Side-chain replacements in a minibinder against a LysR-type protein

The surface covered by the binder was largely nonpolar: one face of an alanine-rich helix, neighboring leucines and the edge of a beta strand. It belonged to an HTH LysR-type domain-containing protein from the Klebsiella/Raoultella group.

Target sequence: MRIDDIDALLATVQFSSLNQAAEYLGITQSAITRRLQRLEQELNVTLLERQTRPLTLTAAGHRVYEQCLSIKRETKKLYSLLDPEGEPRGALRLGVPQSLSEIALPAALSALSQQFPGLSPQITCGWSGQLQRRLENGELDGMLAMGPAQQSFAEGYSGRLLCPRRWCRSSAGV

Starting binder, 77 residues: MSSKKLRVVLKFLLRVLMKFLYDELKGGIPFNMAFIGPDGEIIAQFFIAPSEEAKKEFEKYMKEADELLEKIEKENQ

The binder's first helix lay along the target's Leu100 to Phe116, while its first strand paired with the target's Met143 to Gly147. All structures and changes in binding described here came from computation, not experiment. Each mutant carried replacements in the binder and was compared with the template, the best design up to that point.

The first mutant combined V9F and P30I. Val9 had nestled against the target's Pro88, Phe116 and Leu119, while Pro30 grazed Ala149. It ranked far lower, with no reliable placement on the target. Phenylalanine may have been too large for the valine's site.

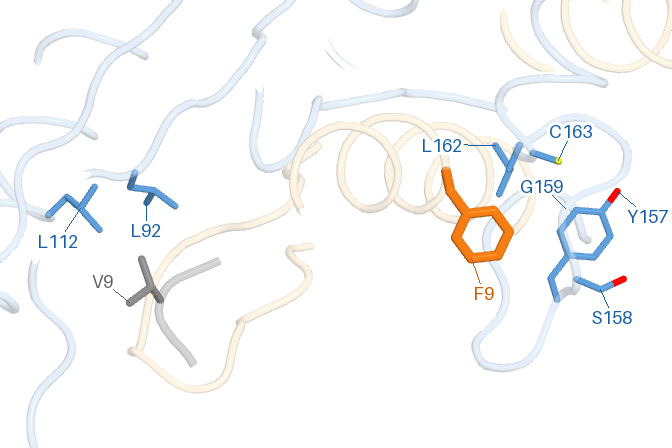
V9F overlaid on the earlier pose near target Leu92 and Leu112, with the old side chain gray, the new one orange and target residues blue. In every panel, a dashed line is a polar contact in that particular model; the text counts only contacts that most of the models share.

Next came M1Q, F12Q, Y22F and A34E. On the target, Met1 had touched Leu92 and Leu119, and Phe12 had covered Ala111, Leu112, Gln115 and Phe116. Ala34 had met Phe153 and hydrogen-bonded to Ala145 through the backbone; Tyr22 had no lasting contact. Predicted binding was greatly reduced, and no dependable complex emerged. Making three nonpolar contact residues polar was a plausible cause.

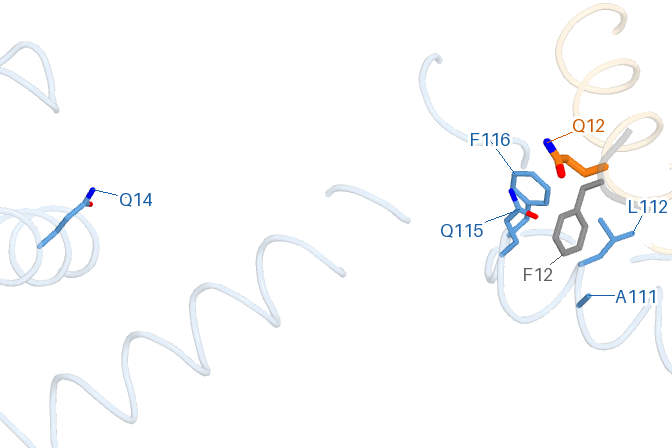
F12Q with target Ala111, Leu112, Gln115 and Phe116.

V9P and A34K altered the valine beside target Pro88 and the alanine paired with target Ala145. The calculation strongly disfavored this mutant and could not settle its position. Proline lacks the backbone NH that a helix needs, and lysine may have fitted poorly at the strand junction.

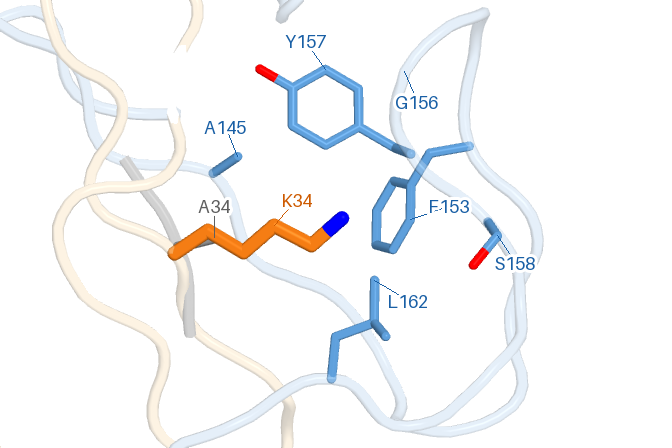
A34K with target Ala145 and Phe153.

V9I, F12M, M33K and P38G changed both helix residues touching target Phe116, along with Met33, which had rested on target Leu144 and Met146, and Pro38, on target Leu135. The mutant ranked much lower and lacked a credible pose. A charge among nonpolar neighbors at position 33 was one suspect among several.

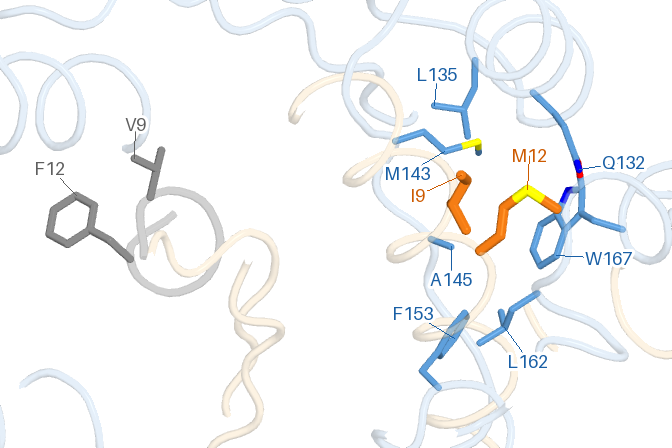
V9I and F12M overlaid on the earlier pose, with target Leu135, Met143 and Phe153.

L14Y and L21V replaced one leucine that brushed target Leu144 and another that lay against target Leu100 and Ala104. The pair was expected to reduce affinity sharply, and the binding mode was unresolved. Tyrosine may have crowded the interface, or valine may have been too short.

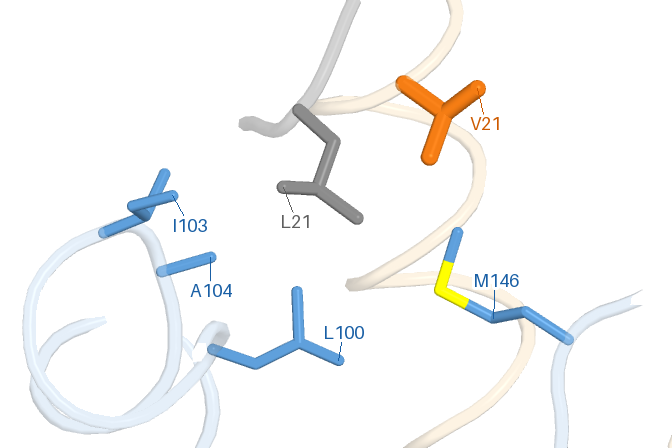
L21V overlaid on the earlier pose, with target Leu100, Ile103 and Ala104.

Another mutant carried K5L, L10D, Y22L and I72L. Lys5 had hydrogen-bonded to the target's Glu85 backbone and touched Gly86 and Pro88, while Leu10 met target Leu94. Tyr22 and Ile72 had no stable contacts. It ranked far lower, without a trustworthy pose. Leucine could not supply lysine's side-chain hydrogen bond, and burying aspartate beside a leucine would probably be costly.

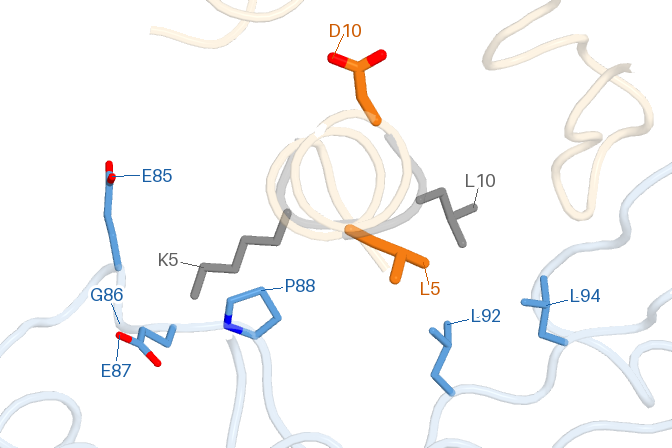
K5L and L10D with target Glu85, Pro88 and Leu94.

F20E and F47I removed aromatic rings that had rested on the target's Ala104 and Ala107, and on Ala149, respectively. Predicted binding was improved, and this mutant became the template. The binder shifted, with Glu20 still touching both alanines and Ile47 only skimming Ala149. Glutamate's methylenes could perhaps cover this flat patch while its charge stayed in water, though neither replacement was tested alone.

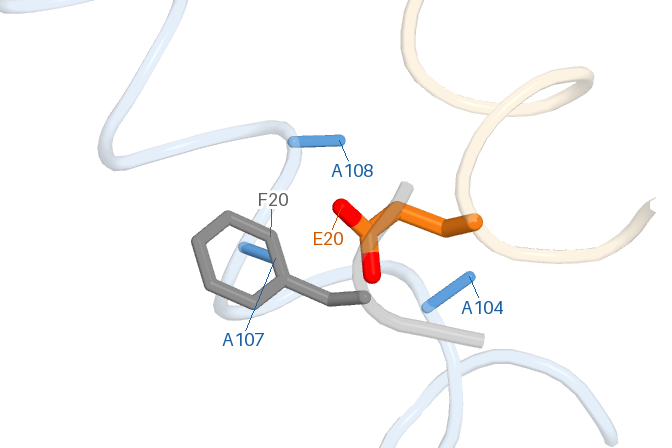
F20E with target Ala104, Ala107 and Ala108.

F35L and I42V followed. Phe35 had spanned the target's Leu94, Met143 and Leu144, whereas Ile42 scarcely reached Ala154. This mutant was strongly disfavored by the calculation. Leu35 kept only Leu144, and Val42 had no steady partner. Despite gains elsewhere, binder Leu10 and Pro38 also lost their contacts, suggesting that the ring had filled space that leucine could not.

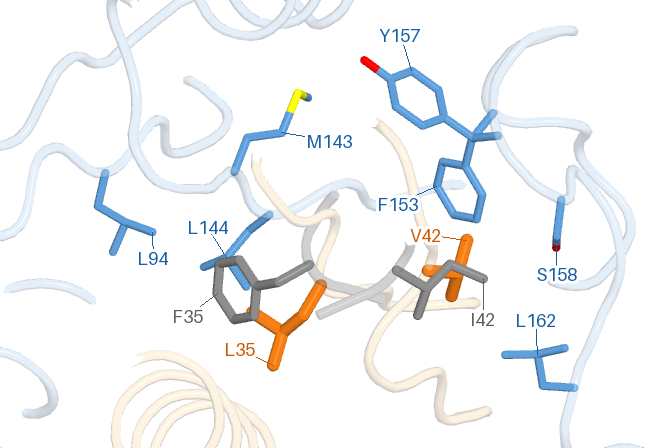
F35L and I42V with target Leu94, Met143, Leu144 and Phe153.

In M18A with F46L, the methionine had lightly touched target Glu23 and the phenylalanine had no regular partner. The mutant ranked higher and took over as the template. The pose moved, but neither new residue held a target contact, so direct contacts did not explain the gain.

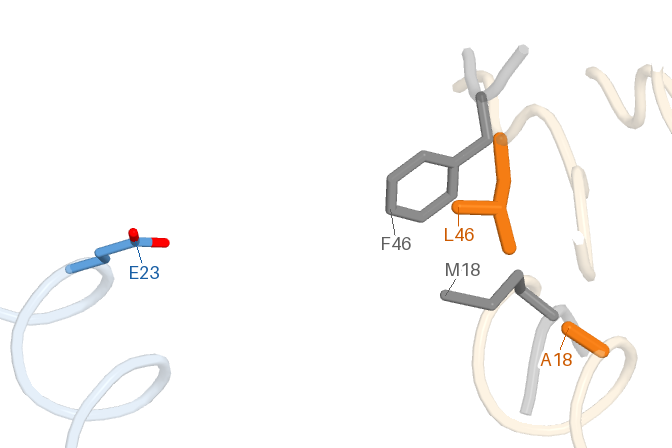
M18A and F46L with target Glu23.

V9S and A34E revisited the valine against target Pro88, Phe116 and Leu119 and the alanine bonded to target Ala145. Predicted binding was severely reduced, with no convincing pose. Serine offered little nonpolar surface, and glutamate may have disturbed the strand pairing, but their effects could not be separated.

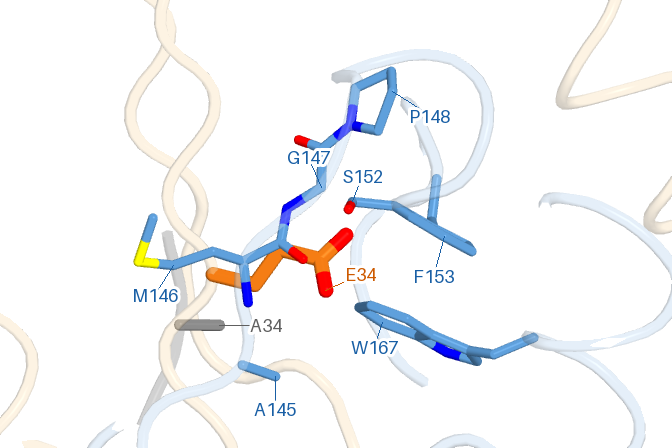
A34E overlaid on the earlier pose, with target Ala145, Met146 and Phe153.

K5Q, G28S, I29E and S51D came together. Lys5 had bonded to the backbone of target Glu85 and Gly86 and touched Pro88, and Ile29 had met target Pro148. Gly28 and Ser51 had no persistent contacts. The set was expected to enhance affinity and was carried forward as the template. In a shifted pose, Gln5 kept the Gly86 bond and lay against Glu85 and Pro88, while the other three held no contacts. A neutral donor seemed sufficient at position 5, but the source of the gain was unclear.

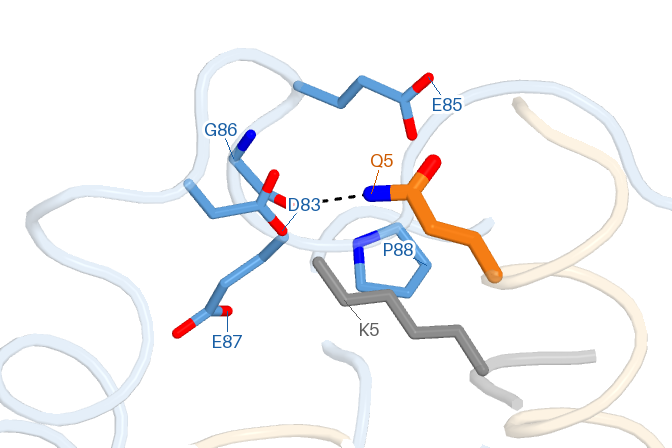
K5Q with target Glu85, Gly86 and Pro88.

E20R, P38A, I43G and E73R were then combined. Glu20 had covered target Ala104 and Ala107, Pro38 had touched Leu135, Ile43 had brushed Asp141, and Glu73 had no steady partner. The mutant ranked far lower. Arg20 retained both alanines, and Ala38 traded Leu135 for a backbone bond to target Asp141. The binder moved and its Leu10 left target Leu94, perhaps because alanine and glycine loosened the region around the strands.

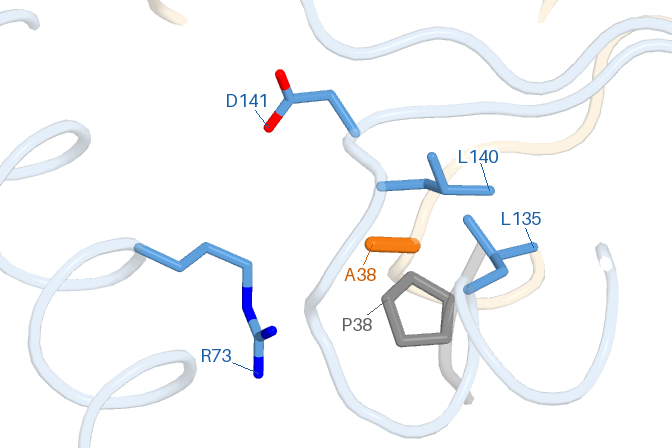
P38A with target Leu135, Leu140 and Asp141.

E20R appeared again with L46A, E57M and D66F. Of the original residues, only Glu20 had consistently touched the target, at Ala104 and Ala107. The calculation disfavored the mutant. Arg20 kept only Ala104, and binder Phe31 slipped off target Gly147 and Pro148. Arginine may have suited position 20 less well than glutamate, although it always had accompanying replacements.

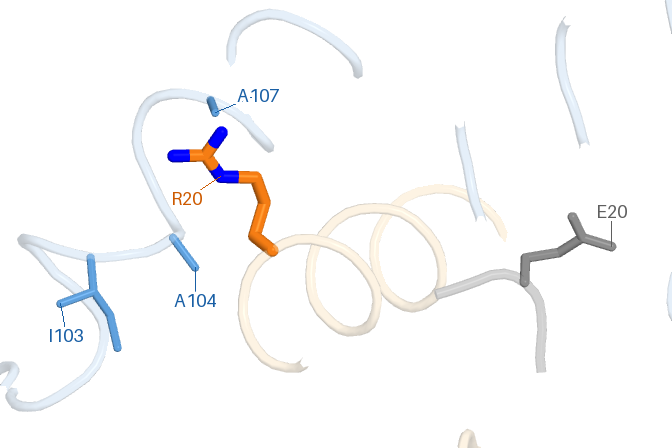
E20R with target Ile103, Ala104 and Ala107, the old binder overlaid on the new pose.

The next set was L17F, P38N, L46P and Y61A. Leu17 had sat on target Ala104 and Ala108, and Pro38 on Leu135; the other two had no stable contacts. A large reduction in affinity was expected. Phe17 additionally reached target Leu105 and Leu144, and Asn38 bonded to the backbone of Leu140 and Asp141, but binder Leu10, Phe12 and Phe31 each lost a contact. The larger ring may have displaced the helix, or proline may have distorted the second strand.

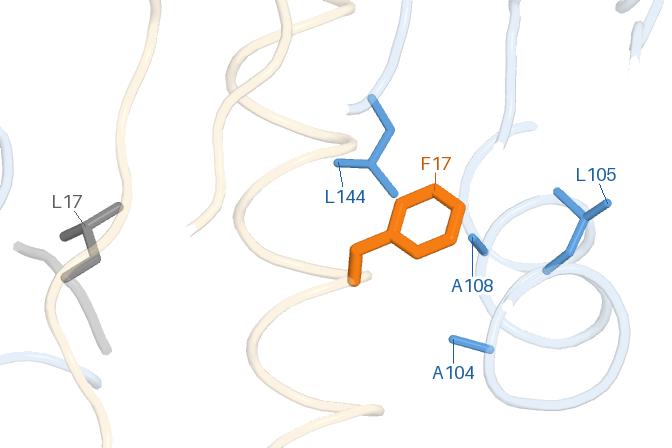
L17F with target Ala104, Leu105, Ala108 and Leu144, the old binder overlaid on the new pose.

L21I and A49G changed the leucine on target Leu100 and Ala104 and a loop alanine with no regular partner. This mutant ranked lower. The pose shifted, and Ile21 touched target Trp167 instead. Branching close to the backbone, which valine shares, may have fitted this helical position poorly.

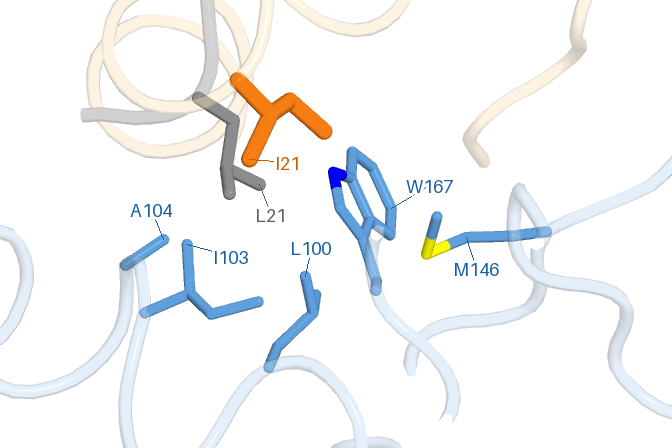
L21I with target Leu100, Ala104 and Trp167.

L14Y was paired with P50N. Leu14 had only grazed target Leu144, and Pro50 had no lasting contact. Predicted binding was much reduced. Tyr14 pressed on Leu144, but the binder moved, losing its Leu10 contact with Leu94 and its Pro30 backbone bond to Ala149. The ring perhaps needed more room than was available.

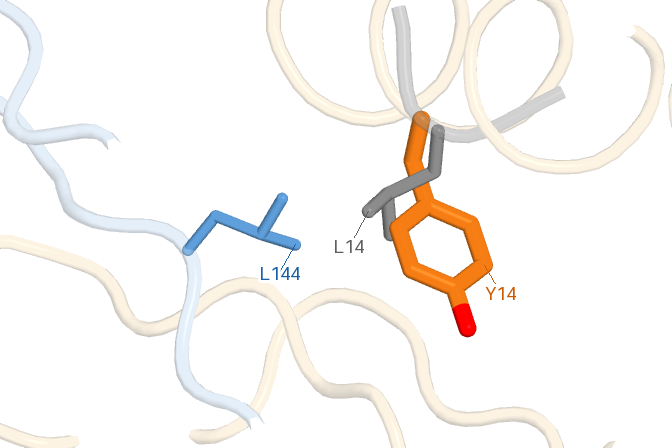
L14Y with target Leu144, the old binder overlaid on the new pose.

L10F, V16Y, E29R and Q45R formed another mutant. Leu10 had touched target Leu94, and Val16 had touched Ala108 and Ala111; Glu29 and Gln45 had no steady partners. It was expected to reduce affinity. Phe10 added target Leu92 and Gly142, and Tyr16 added Ala107, but binder Glu20 lost both its alanines. The bulkier residues may have gained contacts at a neighbor's expense.

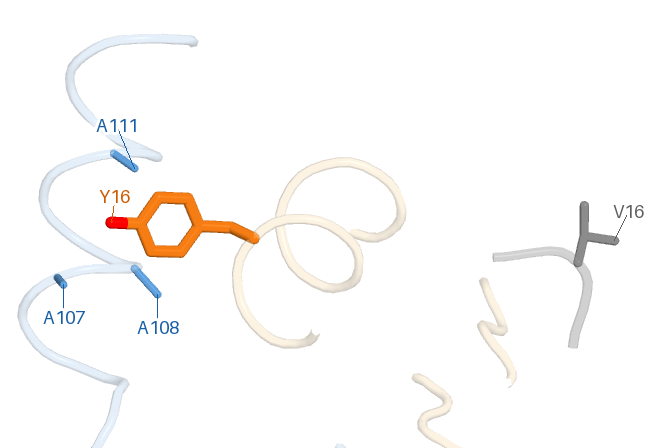
V16Y with target Ala107, Ala108 and Ala111, the old binder overlaid on the new pose.

L14Y and L21I together replaced the leucine near target Leu144 and the one on Leu100 and Ala104. The combination ranked far lower. Tyr14 held no contact, Ile21 kept only Leu100, and binder Leu10 and Phe31 lost contacts as the pose moved. Every mutant containing Tyr14 had fared much worse than its template, suggesting that this position tolerated the ring poorly.

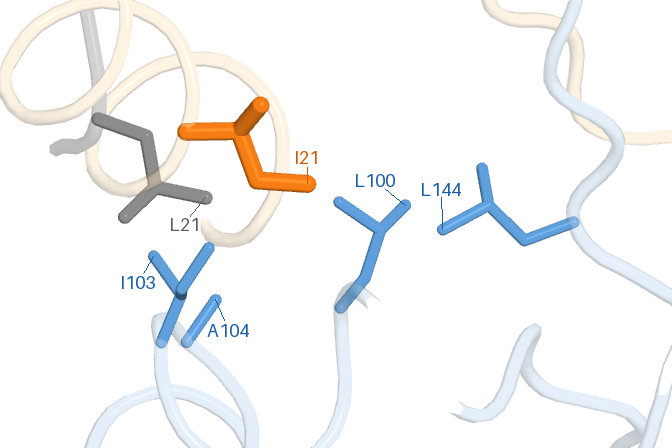
L21I with target Leu100, Ile103 and Ala104, the old binder overlaid on the new pose.

The best design overall was the eleventh mutant, which had accumulated K5Q, M18A, F20E, G28S, I29E, F46L, F47I and S51D. It ranked far higher than the starting design, with a confidently modelled interface.

Final sequence: MSSKQLRVVLKFLLRVLAKELYDELKGSEPFNMAFIGPDGEIIAQLIIAPDEEAKKEFEKYMKEADELLEKIEKENQ

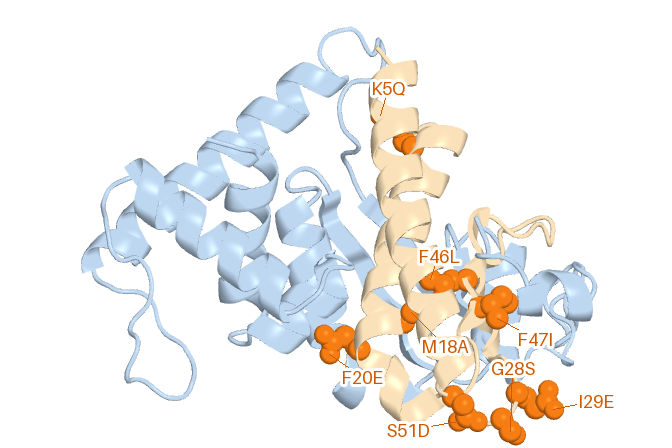
The final complex, with the target pale blue, the binder pale orange and side chains differing from the start as orange spheres.

The predictions favored a binder helix with closely fitting nonpolar side chains: Val9 and Phe12 around target Phe116, Leu10 on Leu94, Leu13, Val16 and Leu17 around Ala108, and Leu21 on Leu100 and Ala104. Polar residues suited its margins, with Gln5 donating a hydrogen bond to target Gly86 and Glu20 lying over Ala104 and Ala107. Along the strand, the calculations favored keeping backbone bonds from binder Pro30, Asn32, Ala34 and Ile36, supported by nonpolar Phe31 and Met33, aromatic Phe35, and Pro38 against target Leu135.

Because replacements always came in groups, the cautions were tentative. The predictions argued against charges at binder positions 10, 33 and 34, arginine at 20, beta-branched residues at 21, a smaller residue at 35, and proline within the helix or strands. They also disfavored mutants with added aromatic bulk at 9, 10, 14, 16 or 17, even when the new ring touched more of the target.